Antibody substitutions against a plasmid stabilization system protein

The antibody Fv covered a largely helical surface of its target, a plasmid stabilization system protein from candidate phyla bacteria, where aromatic and aliphatic side chains lay among charged ones. All structures and binding outcomes here were computed predictions, and none was measured in an experiment.

Target sequence: MELRFRESAVVDVRTFVTSYIEGFFELYSDTGIWSEDAILQNVFSNGEKLFRDLYDAIEMQLSGSRVLGRKKLDRGWYECRFRSGTRLIIVYYSEDKKARIRWIESMHIERKPIIF

Starting antibody: VH: DVQLQESGPSLVKPSQTLSLTCSVTGDSITSDYWSWIRKFPGNRLEYMGYVAYYGFTAYNPSLKSRISITRDTSKNQYYLDLNSVTTEDTATYYCANLKNDYWGQGTLVTVSA VL: DIVLTQSPATLSVTPGNSVSLSCRASQSKIALKHWYQQKSHESPRLLIKYASTRVSGIPSRFSGSGSGTDFTLSINSVETEDFGMYFCQQDSVFTVTFGGGTKLEIK

Modelled complex:
Amino acid sequence: MELRFRESAVVDVRTFVTSYIEGFFELYSDTGIWSEDAILQNVFSNGEKLFRDLYDAIEMQLSGSRVLGRKKLDRGWYECRFRSGTRLIIVYYSEDKKARIRWIESMHIERKPIIF
Amino acid sequence: DVQLQESGPSLVKPSQTLSLTCSVTGDSITSDYWSWIRKFPGNRLEYMGYVAYYGFTAYNPSLKSRISITRDTSKNQYYLDLNSVTTEDTATYYCANLKNDYWGQGTLVTVSA
Amino acid sequence: DIVLTQSPATLSVTPGNSVSLSCRASQSKIALKHWYQQKSHESPRLLIKYASTRVSGIPSRFSGSGSGTDFTLSINSVETEDFGMYFCQQDSVFTVTFGGGTKLEIK
Repeated sequence: MELRFRESAVVDVRTFVTSYIEGFFELYSDTGIWSEDAILQNVFSNGEKLFRDLYDAIEMQLSGSRVLGRKKLDRGWYECRFRSGTRLIIVYYSEDKKARIRWIESMHIERKPIIF
Repeated sequence: DVQLQESGPSLVKPSQTLSLTCSVTGDSITSDYWSWIRKFPGNRLEYMGYVAYYGFTAYNPSLKSRISITRDTSKNQYYLDLNSVTTEDTATYYCANLKNDYWGQGTLVTVSA
Repeated sequence: DIVLTQSPATLSVTPGNSVSLSCRASQSKIALKHWYQQKSHESPRLLIKYASTRVSGIPSRFSGSGSGTDFTLSINSVETEDFGMYFCQQDSVFTVTFGGGTKLEIK
């Protein structure tokens, strides 16, 4: 199955990562210890890693021919719940069996406290 | 060493689709962000969009209805399609990986009847 | 949408003199800020990343400063190879914007 992402799912991940970056930028700025440039470099580096790690986890969980533990929903959608590390991820997807495409329709990503 | 090279037609008629290829050697396009940027005759740069890992794309909103960026990982190439071009799309087109400051040499595409 | 306004649009300078190029964002956003140079018949190249960090191999006469919405590229003792276009750029995780450019030309 080929994974493809609906715009709504891409927005869900982008919104989550943007909130992560903004939260850390605010936290580091409140300390008064680092320059703006140092804070920006750190939060963008960590945000990019988070963005990649989320998609790697989705690929690992959902790219196979069978998705273990899926729950069938109304209107031909499925729910898949899994953890990437300690972070709960809930993915809502549909399948176009003729095209052999699994469409990631939306997702919810658990927010975690940021610990240094 | 990483090299990016643009290829495609240098002349496109109005209302047609502008199609370009970026060939990448020395690095894999399966990871990171691979962009298209253009420079207009007045020397203004415009970021057009990217394709990235897992085939994710993002486009400049001003182009969203007309642009498509795709890739073929088996050929290590990525592509620009710009639909319904006008003379205002005349520009030098660059492929680039901005994170690593890798740029192609640029290709001039003229849109005229 | 964020607009990056560069000033001046054109800057004429005698080699040996120093110049400053300005870039202003239309609104404040959490974004990385960069400066590019493009000489005639060449591809753009990155000069300054993260507002003030000079890229390896870039001469020390180039420096960047500023924060928030206002950023400056400074060139001390301009050399003849420095003439060309200069662009500021903002990079958020998901959007990239270039400024309109400043042309640095011989006086």

Residues are numbered sequentially along each chain, without an antibody numbering scheme. At the start, the heavy-chain loop CDR-H2 lay against target Phe51 and Tyr55, while the light-chain loops CDR-L1 and CDR-L3 gathered around target Phe44.

1. The first mutant carried light-chain S92R and was predicted to bind more tightly than the starting antibody. In CDR-L3, serine had only grazed target Phe44, whereas the longer, positively charged arginine formed a salt bridge with target Glu22. That pairing probably explained the gain, and the mutant became the running best.

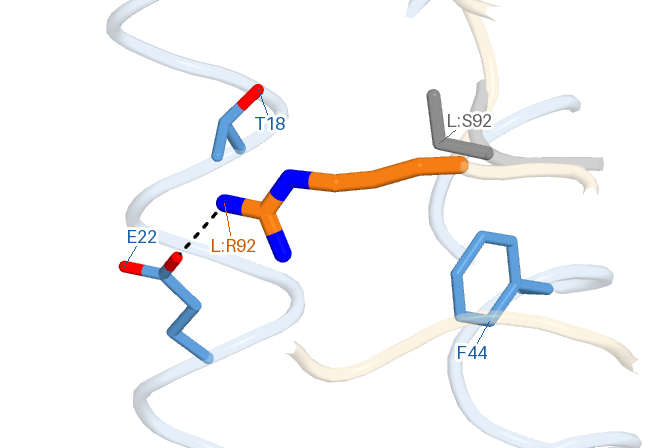
Light-chain S92R is shown with target Thr18, Glu22 and Phe44, with the old side chain gray, the new one orange and target residues blue. In every panel, a dashed line is a polar contact in that particular model; only those that persist from model to model count as bonds in the text.

2. Binding was evaluated for heavy-chain Y53F, which was predicted to help. The CDR-H2 tyrosine had rested against target Phe51 and Arg52; phenylalanine kept both contacts and added target Tyr55. Without its hydroxyl, the ring may have settled better into this aromatic patch. The substitution was kept.

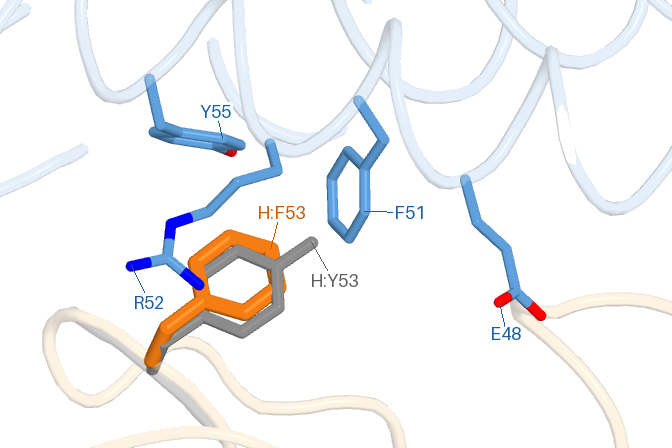
Heavy-chain Y53F is shown with target Phe51, Arg52 and Tyr55.

3. With heavy-chain Y54R + light-chain I30Y + light-chain A51K applied, predicted binding was reduced. Heavy-chain Arg54 made salt bridges to target Asp56 and Glu59, and light-chain Lys51 made one to target Asp37. Light-chain Tyr30 gained a hydrogen bond to target Glu26 but gave up isoleucine's contacts with target Ile21, Leu40 and Phe44. The new polar pairs apparently did not repay the lost packing, and the mutant was discarded.

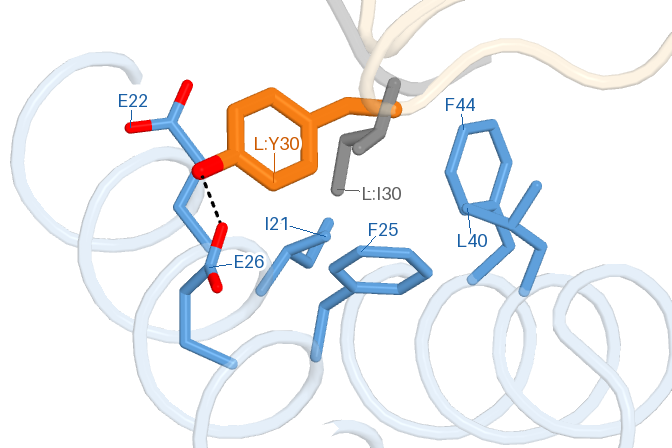
Light-chain I30Y is shown with target Ile21, Glu22, Phe25, Glu26, Leu40 and Phe44.

4. Following heavy-chain F56N + light-chain V55E + light-chain D91E, the modelled complex showed improved binding. Heavy-chain Asn56 still met target Phe51 and Tyr55, though no longer Val10, and light-chain position 55 had no stable contact before or after. Light-chain Asp91 had sat near the like charge of target Glu48, whereas glutamate merely brushed target Phe44. Relief of that repulsion may have helped, but the effects were not separated. All three substitutions were carried forward, despite loss of the light-chain Arg92 salt bridge.

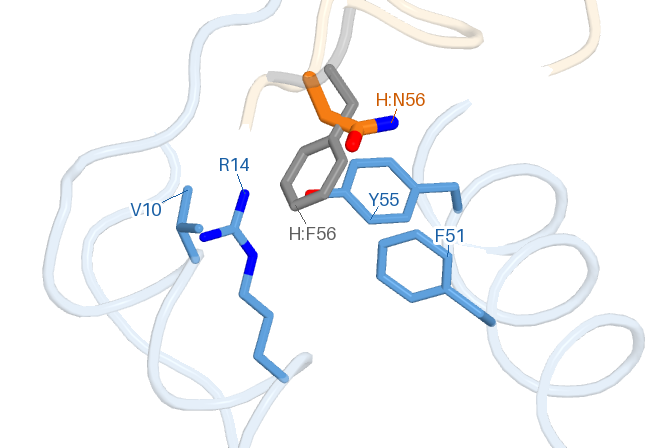
Heavy-chain F56N is shown with target Val10, Phe51 and Tyr55.

5. When heavy-chain N56I + light-chain F94W went into the binder, predicted affinity held. Isoleucine added contacts with target Phe5 and Val10, while tryptophan in CDR-L3 met the same target Arg14, Val17 and Phe51 as phenylalanine had. Losses elsewhere, including the salt bridge from light-chain Lys33 to target Glu36, may have offset the extra packing. The running best stood.

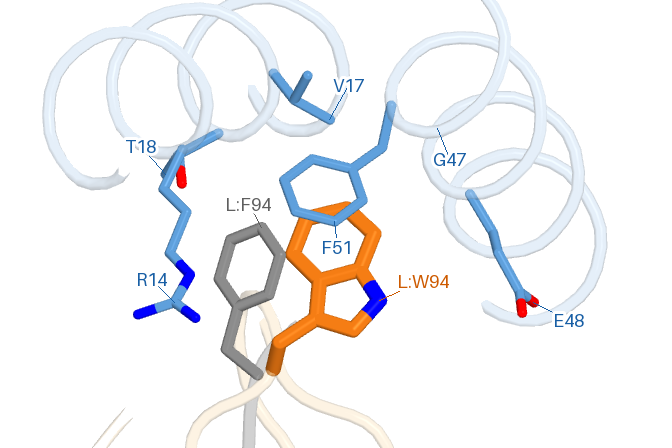
Light-chain F94W is shown with target Arg14, Val17 and Phe51.

6. The mutant with light-chain I30L + K33R was predicted to bind about as tightly as the running best. Leucine preserved the CDR-L1 contacts with target Glu22, Phe25 and Phe44 and added Leu40, but arginine did not keep lysine's salt bridge to target Glu36. The two effects may have been small or may have cancelled, and neither substitution was retained.

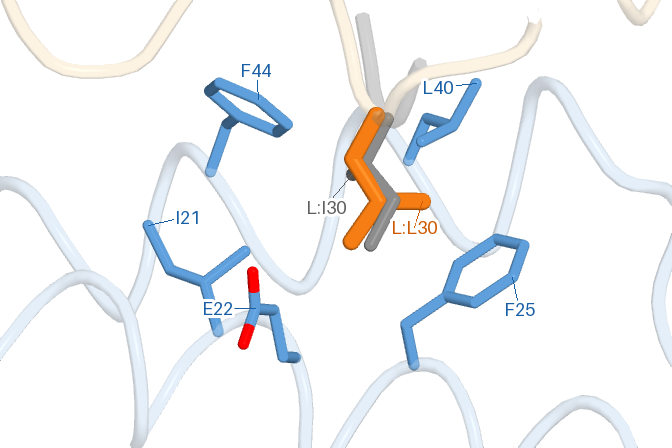
Light-chain I30L is shown with target Glu22, Phe25, Leu40 and Phe44.

7. Binding was computed for heavy-chain Y33F + Y50G, which hurt it greatly. Heavy-chain Tyr33 in CDR-H1 had leaned on target Phe51, and heavy-chain Tyr50 had lightly touched target Arg14 and Phe51; neither replacement held a stable contact. Exchanging a large ring for glycine could also have removed support for neighboring loops. The pair was rejected.

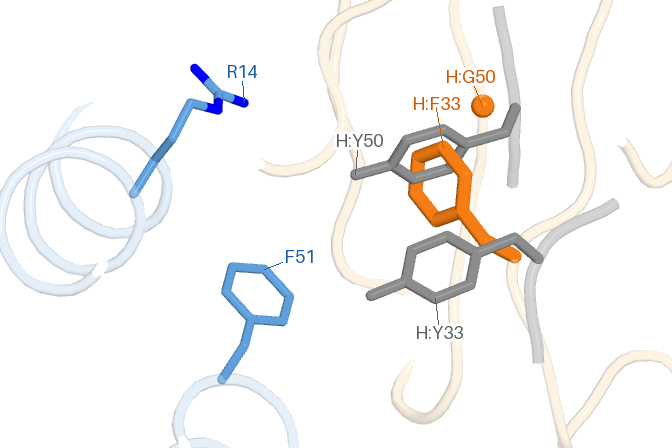
Heavy-chain Y33F + Y50G is shown with target Arg14 and Phe51.

8. With heavy-chain F53L + light-chain A51V applied, expected binding was sharply reduced. Heavy-chain Phe53 had fitted against target Phe51, Arg52 and Tyr55, while light-chain Ala51 had just reached target Asp37. The mutant could not be placed reliably on the target, so no new contacts were available to explain the result. It was set aside.

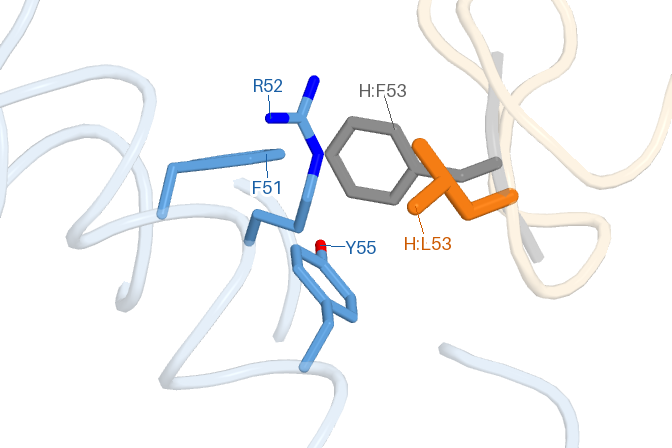
Heavy-chain F53L is shown with target Phe51, Arg52 and Tyr55.

9. Following light-chain Y50R, the complex showed essentially unchanged predicted binding. Arginine lay against target Gln41 just as the CDR-L2 tyrosine had, suggesting that this contact did not require a ring. The running best kept its tyrosine.

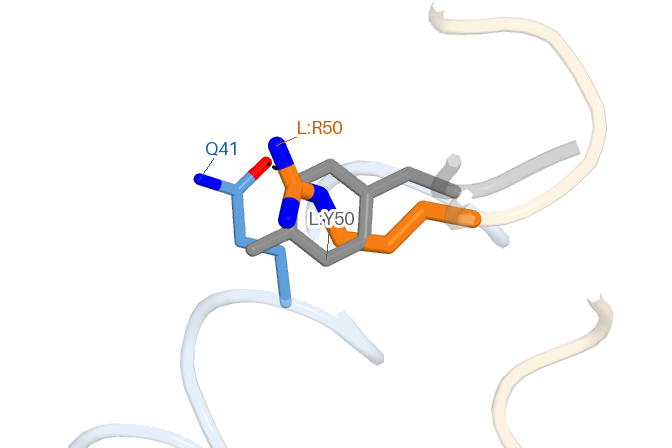
Light-chain Y50R is shown with target Gln41.

10. When light-chain A31M + L32Y was introduced, computed affinity fell steeply. Methionine made only glancing contact with target Leu40. Tyrosine retained leucine's contacts with target Leu40, Gln41 and Phe44 and added hydrogen bonds to the backbone of the first two. The contacts therefore did not explain the loss, although two larger side chains might have crowded CDR-L1. Both substitutions were dropped.

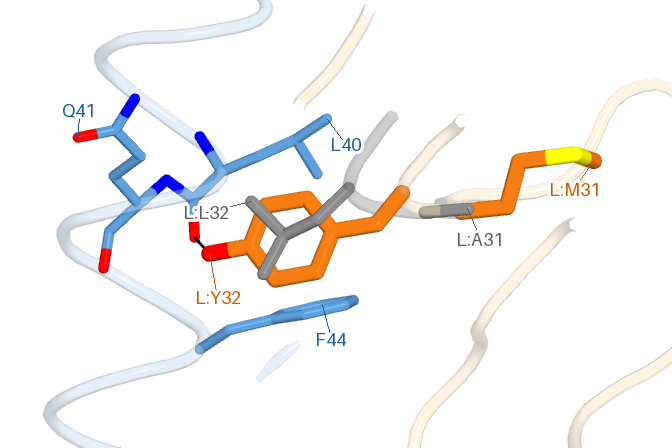
Light-chain A31M + L32Y is shown with target Leu40, Gln41 and Phe44.

11. Heavy-chain Y33L was evaluated alone and gave a looser predicted binder than the running best. Leucine lost tyrosine's contact with target Phe51, and two light-chain links to target Glu36 also disappeared, although other contacts formed. A shorter, branched side chain seemed a poor substitute for the ring, so tyrosine stayed.

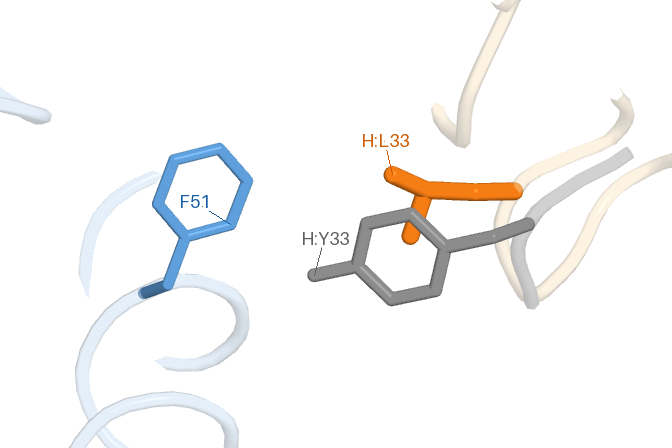
Heavy-chain Y33L is shown with target Phe51.

12. Binding was modelled for heavy-chain T57F + light-chain V96S, which helped it. Phenylalanine preserved threonine's backbone hydrogen bond to target Arg14 and added packing against target Glu7 and Val10, while neighboring heavy-chain Ala58 closed onto the same arginine. Light-chain position 96 made no lasting target contact in either form. The wider CDR-H2 footprint was a plausible cause, though it was not isolated, and both substitutions entered the running best.

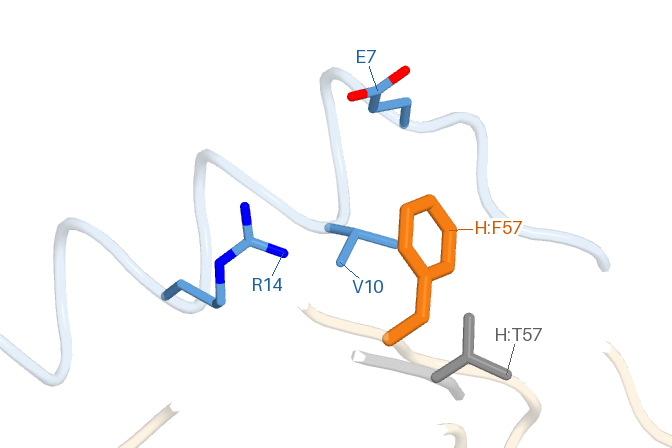
Heavy-chain T57F is shown with target Glu7, Val10 and Arg14.

13. With heavy-chain F57E applied, binding was predicted to be reduced. Glutamate lost the ring's packing on target Glu7 and Val10, and the backbone hydrogen bond to target Arg14 gave way to a faint touch. A carboxylate was probably ill suited to a site flanked by an acid and a hydrophobic residue. Phenylalanine was retained.

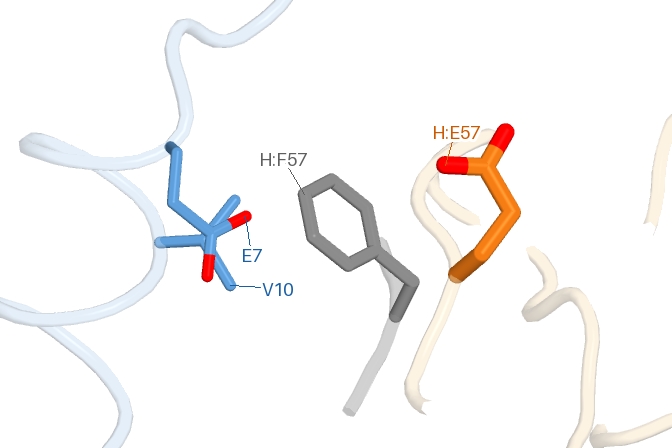
Heavy-chain F57E is shown with target Glu7 and Val10.

14. Following heavy-chain F57L + light-chain I30L + light-chain L32A, the modelled complex showed severely impaired binding. Heavy-chain Leu57 no longer reached target Glu7 or Val10, light-chain Leu30 lost target Phe44, and light-chain Ala32 lost target Leu40 and Gln41. Because light-chain I30L had been tolerated in mutant 6, the two reductions in side-chain size were the likelier causes. The running best was unchanged.

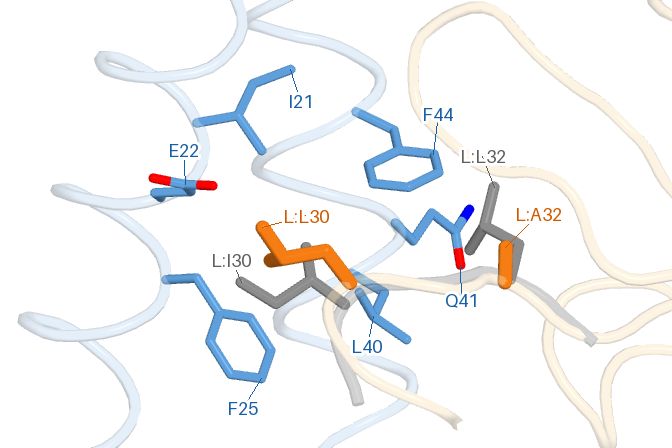
Light-chain I30L + L32A is shown with target Glu22, Phe25, Leu40, Gln41 and Phe44.

15. When heavy-chain Y33F was put in by itself, predicted affinity held. The ring still lay against target Glu48 and Phe51, so the hydroxyl's lost hydrogen bond to that glutamate appeared dispensable. This pointed to heavy-chain Y50G as the main liability in mutant 7, although the backgrounds differed. The substitution was not adopted.

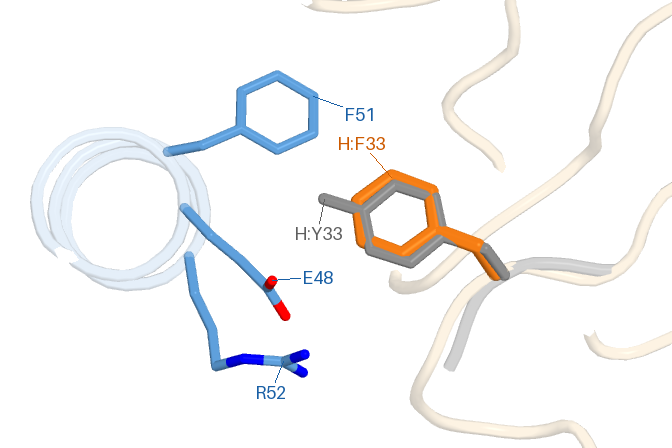
Heavy-chain Y33F is shown with target Glu48, Phe51 and Arg52.

16. The mutant carrying light-chain Y50F + F94G was expected to be about as tight a binder as the running best. Light-chain Phe50 kept the contact with target Gln41, but light-chain Gly94 gave up the ring's packing against target Arg14, Val17 and Phe51. Compensation may have come from light-chain Val93, which took up target Arg14 and Val17, and from the restored salt bridge between light-chain Arg92 and target Glu22. Neither substitution was carried forward.

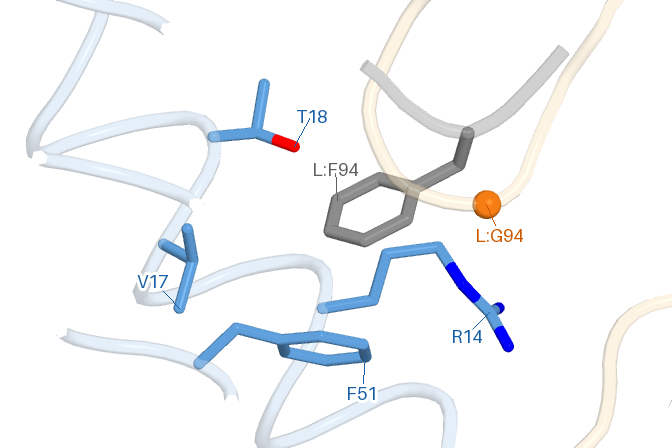
Light-chain F94G is shown with target Arg14, Val17 and Phe51.

17. Binding was evaluated for heavy-chain Y54F + light-chain L32I, which was predicted to hurt it badly. Phenylalanine still covered target Tyr55, Asp56 and Glu59 but could not make tyrosine's hydrogen bond to the aspartate. Isoleucine, which branches nearer the backbone than leucine, kept target Phe44 but lost Leu40 and Gln41. Either seemingly conservative change could have been responsible, and both were discarded.

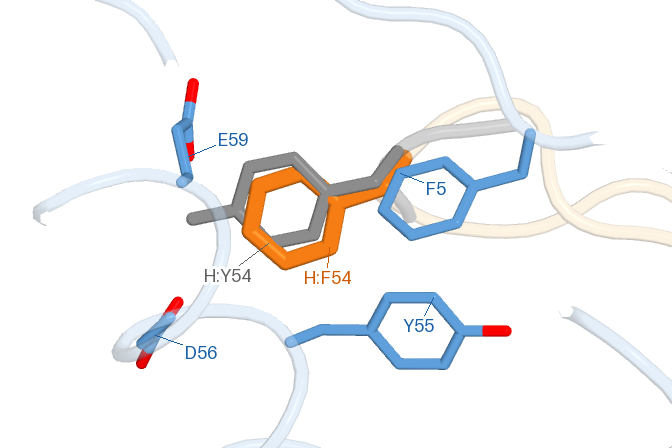
Heavy-chain Y54F is shown with target Tyr55, Asp56 and Glu59.

18. With heavy-chain Y54R applied alone, computed binding was reduced. Arginine formed salt bridges with target Asp56 and Glu59 but gave up tyrosine's packing on the aspartate. Charge pairs must repay the cost of shedding water, and here they seemed worth less than a ring with a hydrogen-bonding hydroxyl. The same substitution may thus have contributed to the loss in mutant 3, and it was again rejected.

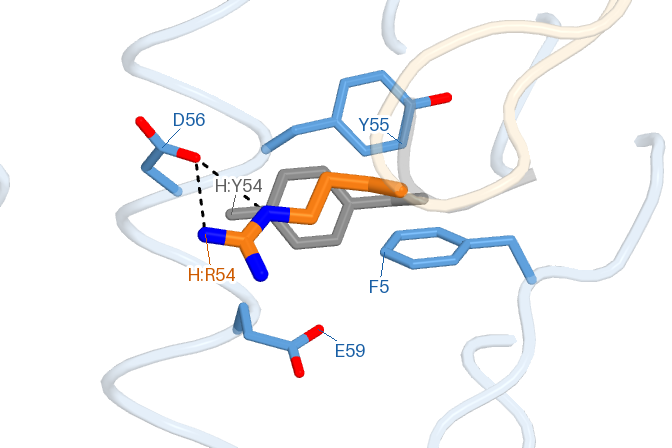
Heavy-chain Y54R is shown with target Tyr55, Asp56 and Glu59.

The best design overall was mutant 12, which was predicted to bind far better than the starting antibody. It carried heavy-chain Y53F + F56N + T57F and light-chain V55E + D91E + S92R + V96S.

Final antibody: VH: DVQLQESGPSLVKPSQTLSLTCSVTGDSITSDYWSWIRKFPGNRLEYMGYVAFYGNFAYNPSLKSRISITRDTSKNQYYLDLNSVTTEDTATYYCANLKNDYWGQGTLVTVSA VL: DIVLTQSPATLSVTPGNSVSLSCRASQSKIALKHWYQQKSHESPRLLIKYASTRESGIPSRFSGSGSGTDFTLSINSVETEDFGMYFCQQERVFTSTFGGGTKLEIK

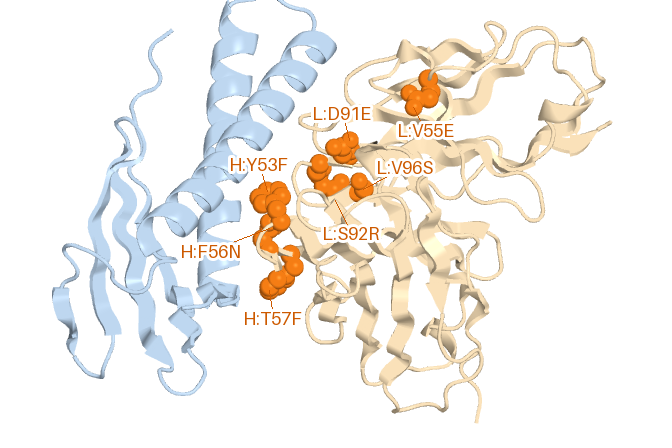
The whole final complex is shown with the target pale blue, the binder pale orange and side chains that differ from the start as orange spheres.

On the heavy chain, the predictions favored a set of aromatic side chains: Phe53 against target Phe51, Arg52 and Tyr55; Tyr54 hydrogen-bonded to target Asp56; and Phe57 over target Glu7 and Val10. Heavy-chain position 33 accepted tyrosine or phenylalanine beside target Phe51, and heavy-chain Tyr50 seemed worth keeping despite its slight contact.

On the light chain, they favored aliphatic packing around target Phe44, with isoleucine or perhaps leucine at position 30 and leucine at 32. Every mutant that replaced light-chain Leu32 fared far worse, though each carried other substitutions too. Light-chain Arg92 was favored over serine, even though its salt bridge did not persist in the final complex, and Glu91 belonged to a favorable group of substitutions. Light-chain positions 50 and 94 were comparatively tolerant.

The predictions argued against exchanging the heavy-chain rings at 33, 53 or 57 for leucine, putting arginine at heavy-chain 54 or glutamate at 57, and enlarging light-chain 31 and 32 together. On this surface they generally favored preserving well-fitted packing over trading it for additional salt bridges.